Mutations in a nanobody directed at a Flavobacterium acyltransferase

Target, a Flavobacterium acyltransferase: MEVQNKNSEIHIGNNVAISNAFSIECMTKVSIEDNVLIGHNCSLLDNDGHDLNIDKRRNGVVKSEPIHICQNVFLGSNVTVLKGVTIGENSIIGNGSIVTTNIPRNVIACGNPAKVVREL

Starting nanobody, numbered sequentially along the chain: QVQLQESGGGLVQPGGSLRLSCAASGSVSSTNLMGWYRQTPGNQRELVATIILENNINYADSLKGRFTISRENAENTVYLQMNSLKPEDTAIYYCKYLDLSSPSLDDEYWGQGTQVTVSS

In silico complex, binder last:
């Protein structure tokens, strides 16, 4: 887990199970609530790493927005969650998904970008 | 292919208890969701409870406290302990299995259903 800002915060709740090769890159806040399951090789990135504008790449402002993984969420293997995403409680994110927008509670979502495929 | 065998339904008086079981066999994945849903005539199936591994458990809000889902470790069998049964719990109870290693999360299987009748 990498914390890149002294005012940033990582919260991990109770009974969280995380498989190998998990990565958090946190500039603002990443929270993972109780009973979350995280598969192999998942990444939570609350920031873009550098400004995406080609003129500002080395000197630009890095944009960050909090990530919130609500209770009882299941992340499959090789899931990436991008800045500003909230994944609602009990939801399931399929293997290999890239989550770029909020996911409601009690749904099954997958893909790149991840989309809701059906209710739980 | 996955086959589900349900058992444990029947007739019980109000306030009584029943324990449903569902055994999954065939091409069972190591990472799966199993659970119980119920259906009354003219209505859609509704969630009762789901479990992933040993600690990712979701209950319908109205049933929390009266029903308990559990699973046998290596046998891919889940149980639903139903206590303090009421006439409104009368329904066909279906076991559900979802392969969480499936890329599209569409490997979903249902049991044949077991009738639970709560009547004096």
């Amino acid at each position: 887990m990498e914390v890149q800002n002294k005012n940033s915060e990582i919260h991990i709740g109770n009974n969280v199970a995380i498989s190998n090769a998990f990565s958090i890159e946190c500039m603002t806040k990443v929270s993972i609530e109780d009973n979350v399951l995280i598969g192999h090789n998942c990444s939570l990135l609350d920031n873009d790493g550098h400004d995406l504008n080609i003129d500002k790449r080395r000197n630009g402002v890095v944009k960050s927005e909090p990530i919130h993984i609500c209770q009882n969420v299941f992340l499959g293997s090789n899931v990436t969650v991008l800045k500003g995403v909230t994944i609602g409680e009990n939801s399931i994110i399929g293997n290999g998904s890239i989550v770029t927008t909020n996911i409601p509670r009690n749904v099954i979502a997958c893909g790149n970008p991840a989309k809701v495929v059906r209710e739980l | 292919q996955v086959q589900l065998q349900e058992s444990g339904g029947g007739l019980v008086q109000p306030g009584g208890s029943l324990r449903l079981s569902c055994a999954a066999s065939g091409s069972v994945s190591s990472t799966n969701l199993m659970g119980w849903y119920r259906q009354t005539p003219g209505n859609q199936r509704e969630l009762v409870a789901t479990i992933i591994l040993e600690n990712n458990i979701n209950y319908a809000d109205s049933l929390k406290g009266r029903f308990t889902i559990s699973r046998e470790n290596a046998e891919n069998t889940v149980y639903l302990q139903m206590n303090s049964l009421k006439p409104e719990d009368t329904a066909i109870y279906y076991c559900k299995y979802l392969d969480l290693s499936s890329p599209s999360l569409d490997d979903e299987y249902w049991g044949q259903g077991t009738q639970v009748t709560v009547s004096s």

All structures and binding effects described here were predicted by computation, and none was measured.

Round 1. With p.Asn56Val/p.Asp106Trp, the modelled interface deteriorated sharply from that of the starting design, which remained the template. In CDR2, Asn56 had hydrogen-bonded to the backbone of target Asn35 and Asn72 and rested against target Leu37, whereas CDR3 Asp106 had only grazed target Arg118. The variant could not be placed reliably. Valine cannot form side-chain hydrogen bonds, although the bulky tryptophan may also have contributed.

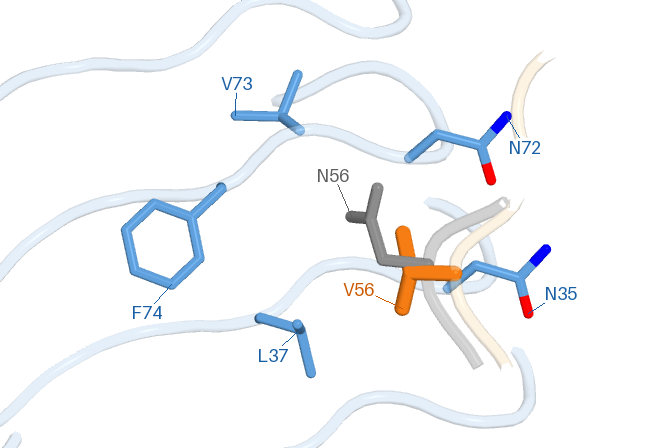
The p.Asn56Val site near target Asn35, Leu37 and Asn72, with the old side chain gray, the new one orange and target residues blue. Each close-up shows one of several predicted models, with close polar atoms joined by dashes; some don't hold up in repeat predictions, and the text doesn't count them.

Round 2. The mutations p.Leu53Tyr/p.Pro103Glu improved the modelled interface and entered the template. CDR2 Tyr53 lay against target Leu37, as the leucine had. In CDR3, Pro103 had brushed target Asn95 and Cys110, and Glu103 made no persistent contact. These contacts did not explain the gain.

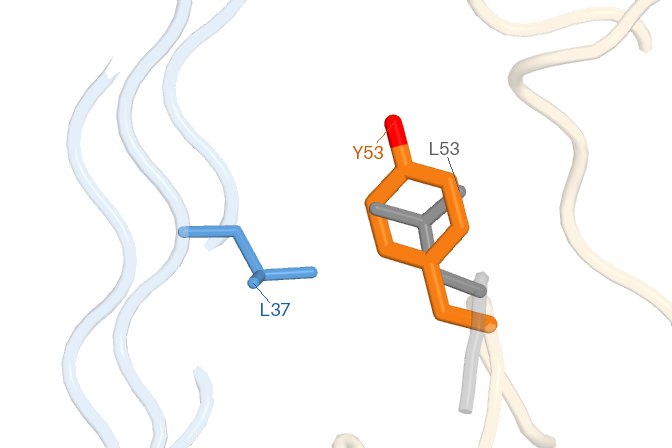
The p.Leu53Tyr site beside target Leu37.

Round 3. For p.Ile52Arg/p.Asn55Ser/p.Asp106Glu, the modelled interface deteriorated greatly, and the template was kept. CDR2 Ile52 had packed against target Leu37 and Phe74, while binder Asn55 and Asp106 had been marginal. No dependable pose emerged, possibly because a long, charged arginine suited that hydrophobic patch poorly.

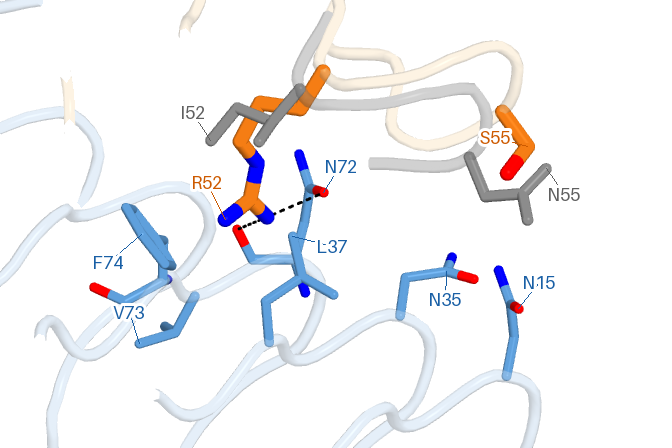
The p.Ile52Arg/p.Asn55Ser sites near target Asn35, Leu37 and Phe74.

Round 4. Introducing p.Asn56Asp/p.Leu100Thr caused a large deterioration in the modelled interface, so neither mutation was retained. The binding mode became uncertain. Aspartate lacked the amide donor with which binder Asn56 could bond to backbone carbonyls, and threonine offered less nonpolar surface than CDR3 Leu100 had laid on target Phe74 and Ile92. Either loss could have been responsible.

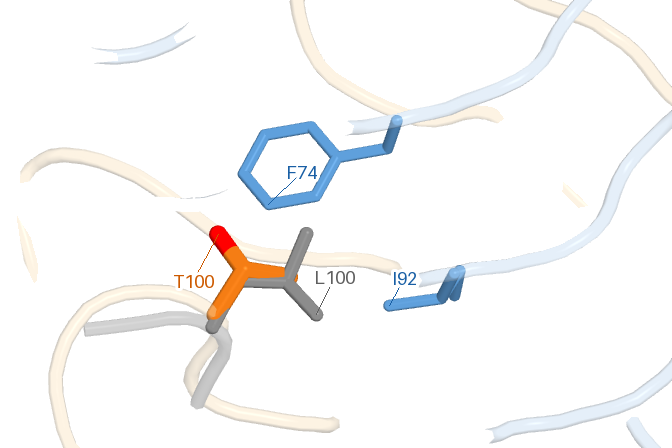
The p.Leu100Thr site by target Phe74 and Ile92, with the variant superimposed on the template's pose.

Round 5. The pair p.Thr50Glu/p.Tyr53Ala made the modelled interface deteriorate severely and was discarded. No credible placement was found. Alanine removed the ring that had covered target Leu37, and glutamate put a charge where CDR2 Thr50 had skimmed the hydrophobic target Leu120. The two effects could not be separated.

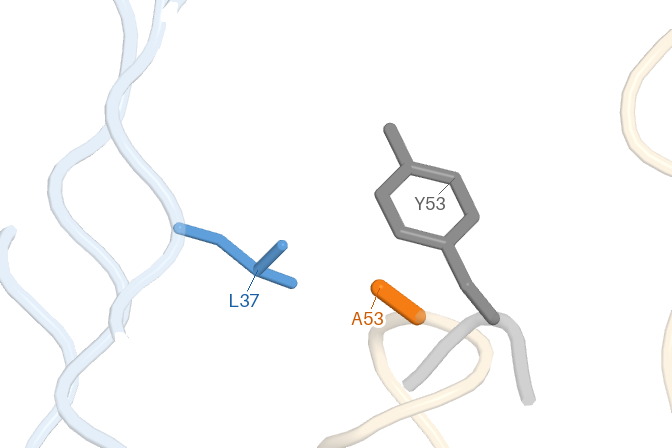
The p.Tyr53Ala site beside target Leu37.

Round 6. After p.Ile52Ser/p.Asn55Gln, the modelled interface again deteriorated sharply, leaving the template unchanged. The complex had no trustworthy pose. Binder Asn55 had hardly reached target Asn35, so the likelier cause was the exchange of Ile52 for a small polar residue, ill suited to covering target Leu37 and Phe74.

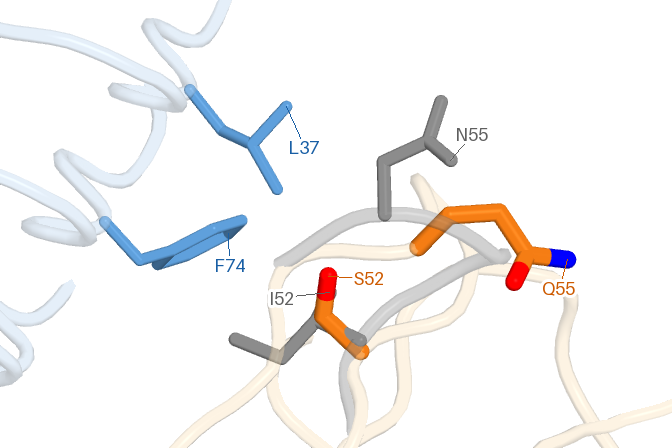
The p.Ile52Ser/p.Asn55Gln sites by target Leu37 and Phe74, overlaid on the template's pose.

Round 7. Three CDR3 mutations, p.Lys96Arg/p.Ser101Glu/p.Ser104Asp, improved the modelled interface and were carried forward. Lys96 had grazed target Leu120, whereas Arg96 sat near the like charge of target Arg118. Glu101 only brushed target Asn95, losing the backbone hydrogen bond of Ser101, and position 104 stayed in faint contact with target Cys110. Nothing in these contacts accounted for the improvement.

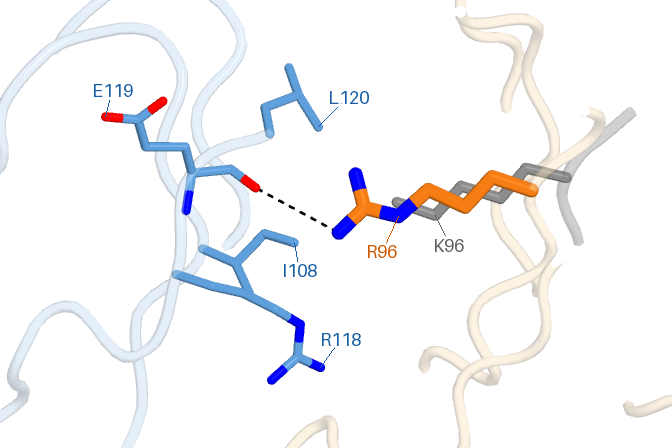
The p.Lys96Arg site near target Arg118, Glu119 and Leu120.

Round 8. With p.Tyr53Glu/p.Asn58Thr in CDR2, the modelled interface improved, and this variant became the template. Glu53 still packed against target Leu37, presumably through its methylene groups. Thr58 kept the asparagine's hydrogen bond and packing with target Asn90, and added a hydrogen bond to target Asn72 and packing on target Leu120. Its hydroxyl and methyl groups plausibly suited this mixed surface, though it was not tested alone. Binder Asn55 also settled against target Asn15, and framework Asp61 formed a salt bridge with target Arg105.

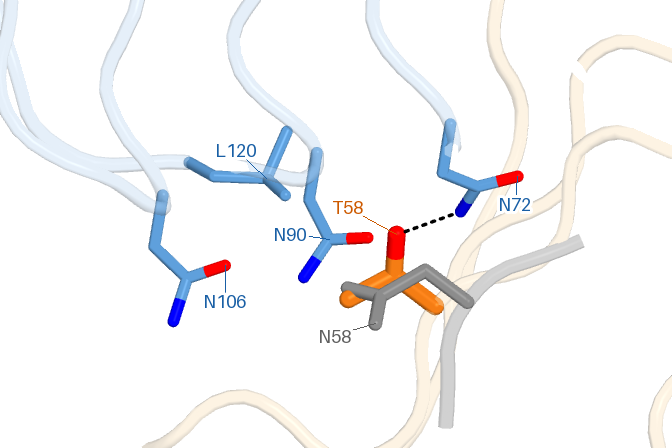
The p.Asn58Thr site among target Asn72, Asn90 and Leu120.

Round 9. A large deterioration of the modelled interface followed p.Thr31Phe/p.Glu108Trp, and the template stood. CDR1 Phe31 extended the threonine's contact with target Phe74 to target Leu37. CDR3 Trp108 lay on target Ile108 and Arg118 but gave up the glutamate's salt bridge to that arginine. Binder Glu53, Asn55 and Leu100 lost packing on target Leu37, Asn15 and Ile92, respectively. The added aromatic surface apparently did not repay these losses.

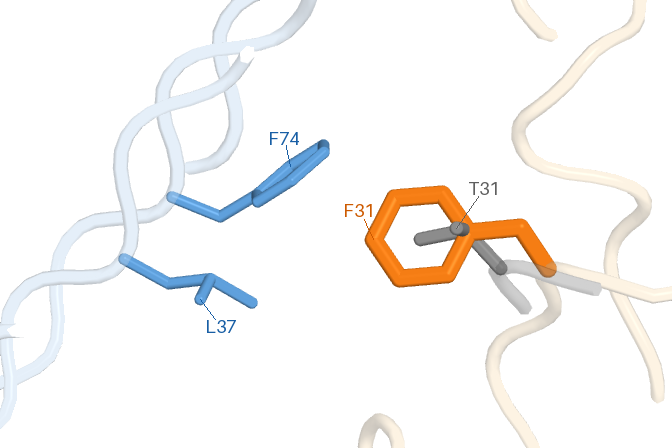
The p.Thr31Phe site beside target Leu37 and Phe74.

Round 10. The modelled interface deteriorated with p.Arg96Leu/p.Glu101Gln, which was not adopted. Leu96 removed the like charge near target Arg118 but made no lasting contact, and Gln101 grazed target Asn95 much as the glutamate had. Elsewhere, binder Thr58 lost its hydrogen bond to target Asn90, and binder Leu100 left target Ile92. These indirect losses may have outweighed any relief of repulsion.

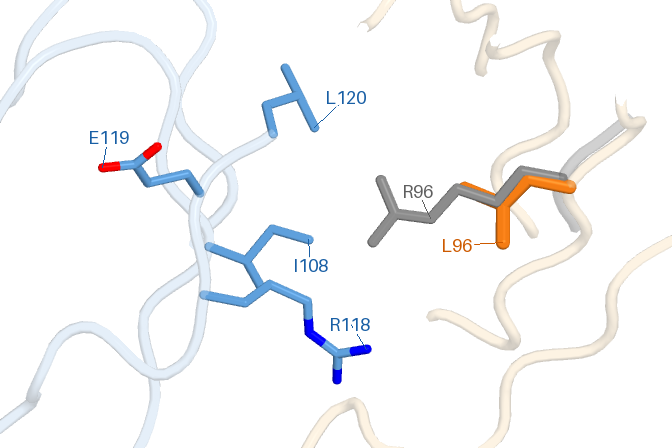
The p.Arg96Leu site near target Ile108, Arg118 and Leu120.

Round 11. The mutations p.Ile52Thr/p.Asn55Asp led to a steep deterioration of the modelled interface and were dropped. No reliable pose remained. Threonine kept the branching of isoleucine but offered less hydrocarbon to target Leu37 and Phe74, while aspartate introduced a charge where binder Asn55 had rested on target Asn15. As in rounds 3 and 6, reduced hydrophobicity at position 52 was a plausible cause.

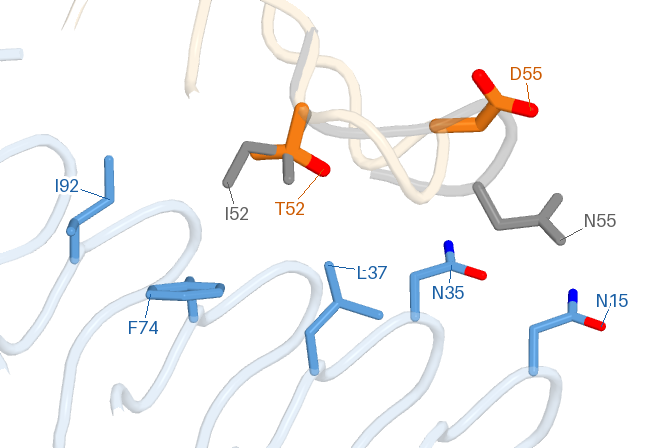
The p.Ile52Thr/p.Asn55Asp sites near target Asn15, Leu37 and Phe74, superimposed on the template's pose.

Round 12. Combining p.Asn55Tyr/p.Thr58Asn/p.Leu100Tyr made the modelled interface deteriorate greatly; the template was retained. The variant could not be positioned with confidence. Asparagine at 58 had been compatible with earlier poses, although it had lacked the threonine's contacts with target Asn72 and Leu120. Suspicion therefore fell more on the tyrosines, which may have crowded target Asn15 or the target's Phe74 and Ile92.

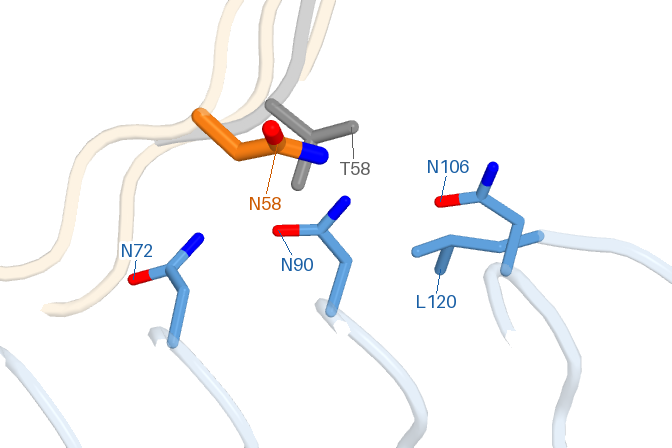
The p.Thr58Asn site near target Asn72, Asn90 and Leu120.

Round 13. For p.Asn56Ser/p.Leu100Ile, the modelled interface deteriorated, and the variant was set aside. Ile100 preserved the leucine's packing on target Phe74 and Ile92. The shorter Ser56, however, only skimmed target Asn35, Leu37 and Asn72, without the asparagine's hydrogen bonds, and binder Ile52 lost contact with target Leu37. The contacts thus pointed mainly to position 56.

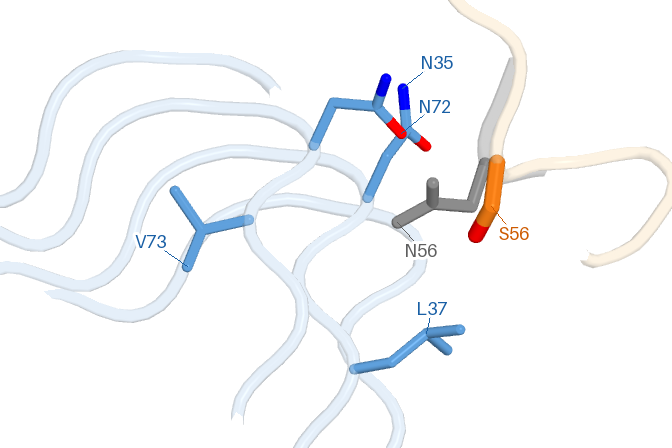
The p.Asn56Ser site by target Asn35, Leu37 and Asn72.

Round 14. With p.Ile57Arg/p.Leu98Met came a large deterioration of the modelled interface, so the template did not change. CDR2 residue 57 kept its backbone hydrogen bond to target Asn72. CDR3 Met98 packed on target Ile108, which the leucine had only grazed. The one loss, binder Asn55 against target Asn15, seemed too small to explain the result.

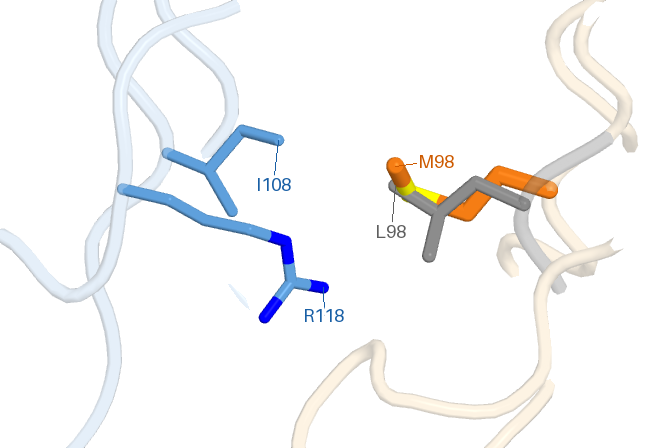
The p.Leu98Met site near target Ile108 and Arg118.

Round 15. The pair p.Leu98Pro/p.Glu101Tyr made the modelled interface deteriorate sharply and was not kept. Binder Leu98 had lightly touched target Ile108 and Arg118, and binder Glu101 had brushed target Asn95, so little direct contact was at stake, yet no convincing pose was obtained. Proline, which restricts the backbone and lacks an amide hydrogen, may have distorted CDR3.

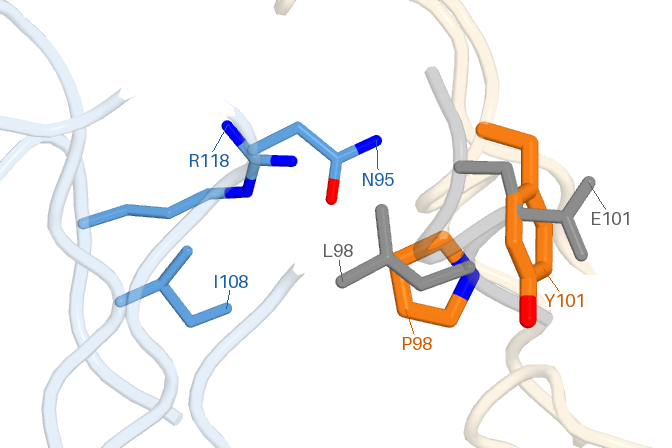
The p.Leu98Pro/p.Glu101Tyr sites near target Asn95, Ile108 and Arg118, overlaid on the template's pose.

Round 16. After p.Asn55Thr/p.Asn56Ser, the modelled interface deteriorated and the template was kept. Thr55 lost the asparagine's contact with target Asn15. Ser56 this time packed on target Leu37 and hydrogen-bonded to target Asn72, but did not bond to target Asn35. Binder Ile52 gained target Ile92, while binder Glu53 lost target Leu37. Serine appeared to replace the asparagine only in part.

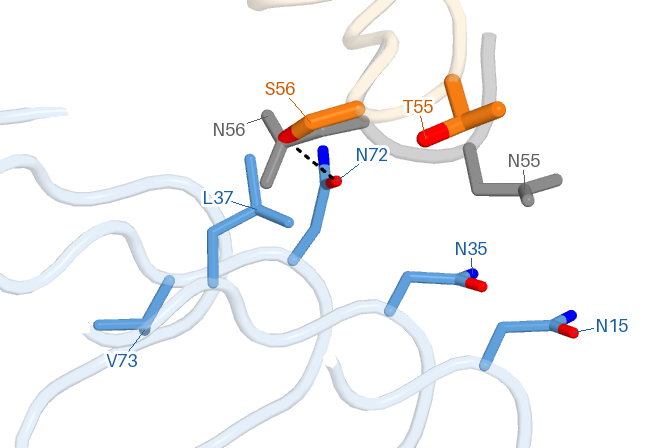
The p.Asn55Thr/p.Asn56Ser sites near target Asn15, Asn35, Leu37 and Asn72.

Round 17. The modelled interface deteriorated severely with p.Asp104Gln/p.Glu108Asp, and both mutations were discarded. The pose became unreliable. Binder Asp104 had scarcely touched target Cys110, whereas binder Glu108 had formed a salt bridge with target Arg118. Aspartate kept the charge but, being one methylene shorter, may have lacked the reach.

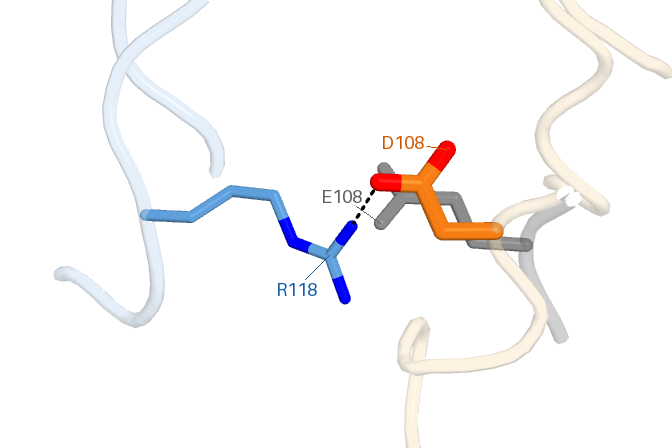
The p.Glu108Asp site beside target Arg118.

Round 18. Introducing p.Leu98Ile/p.Leu100Phe produced a large deterioration of the modelled interface, leaving the template in place. Ile98 remained marginal at target Ile108. Phe100 kept the packing on target Phe74 and Ile92 and added a backbone hydrogen bond to target Asn95. In CDR2, however, Ile52 traded target Leu37 for Ile92, Asn55 left target Asn15, and Asn56 lost its bond to the backbone of target Asn35. The larger ring may have shifted the binder at the expense of CDR2.

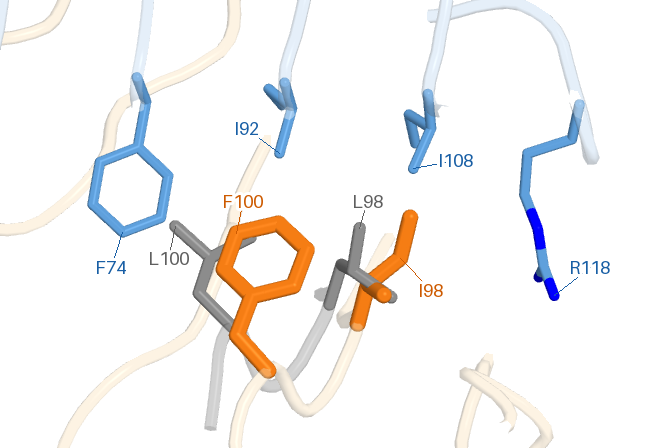
The p.Leu98Ile/p.Leu100Phe sites by target Phe74, Ile92, Ile108 and Arg118.

Round 19. With p.Leu33Tyr/p.Glu53Gly, the modelled interface deteriorated greatly, and the variant was not adopted. CDR1 Tyr33 packed on target Ile92 and Leu120, which the leucine had only brushed, and binder Ile52 also reached target Ile92. Gly53 had no side chain to cover target Leu37, and binder Asn55 and Thr58 lost their packing on target Asn15 and Leu120, respectively. The tyrosine may simply have displaced Thr58, while glycine may have loosened CDR2.

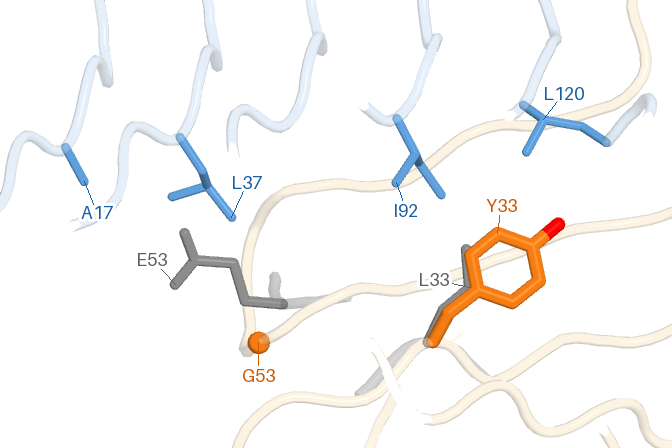
The p.Leu33Tyr/p.Glu53Gly sites near target Leu37, Ile92 and Leu120.

The best design was the round 8 template, carrying p.Leu53Glu/p.Asn58Thr/p.Lys96Arg/p.Ser101Glu/p.Pro103Glu/p.Ser104Asp. Its modelled interface was confidently placed and greatly improved over the starting one.

Final sequence: QVQLQESGGGLVQPGGSLRLSCAASGSVSSTNLMGWYRQTPGNQRELVATIIEENNITYADSLKGRFTISRENAENTVYLQMNSLKPEDTAIYYCRYLDLESEDLDDEYWGQGTQVTVSS

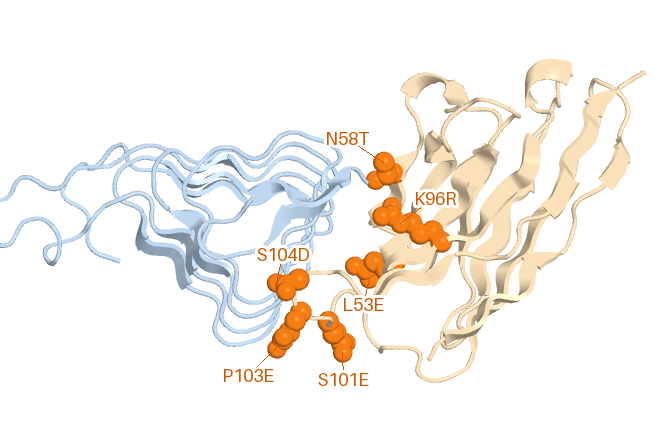
The whole final complex, with the target pale blue, the binder pale orange and side chains that differ from the start as orange spheres.

Because mutations were always combined, the preferences at single positions remained inferences. The predictions favored medium-sized aliphatic residues, binder Ile52 and Leu100, over the hydrophobic patch of target Leu37, Phe74 and Ile92. At binder position 53, they favored a side chain long enough to reach target Leu37, as leucine, tyrosine and glutamate all were. Along the target's asparagine-rich edge, they favored neutral polar binder residues: Asn55 against Asn15, Asn56 bonding to the backbone of Asn35 and Asn72, and Thr58 bridging Asn72 and Asn90. Binder Glu108 and Asp61 supplied acidic partners for target Arg118 and Arg105. Binder Thr31, Tyr37 and Leu105 added packing, and the backbones of binder Ile57 and Leu105 added hydrogen bonds, although Tyr37, Asp61 and Leu105 were never varied.

The predictions disfavored variants with polar or charged residues at binder position 52, alanine or glycine at 53, or any tested replacement of binder Asn55, Asn56, Leu98, Leu100 or Glu108. They also disfavored variants with new aromatic residues at 31, 33, 100 or 108, where any added contacts came with the loss of established ones.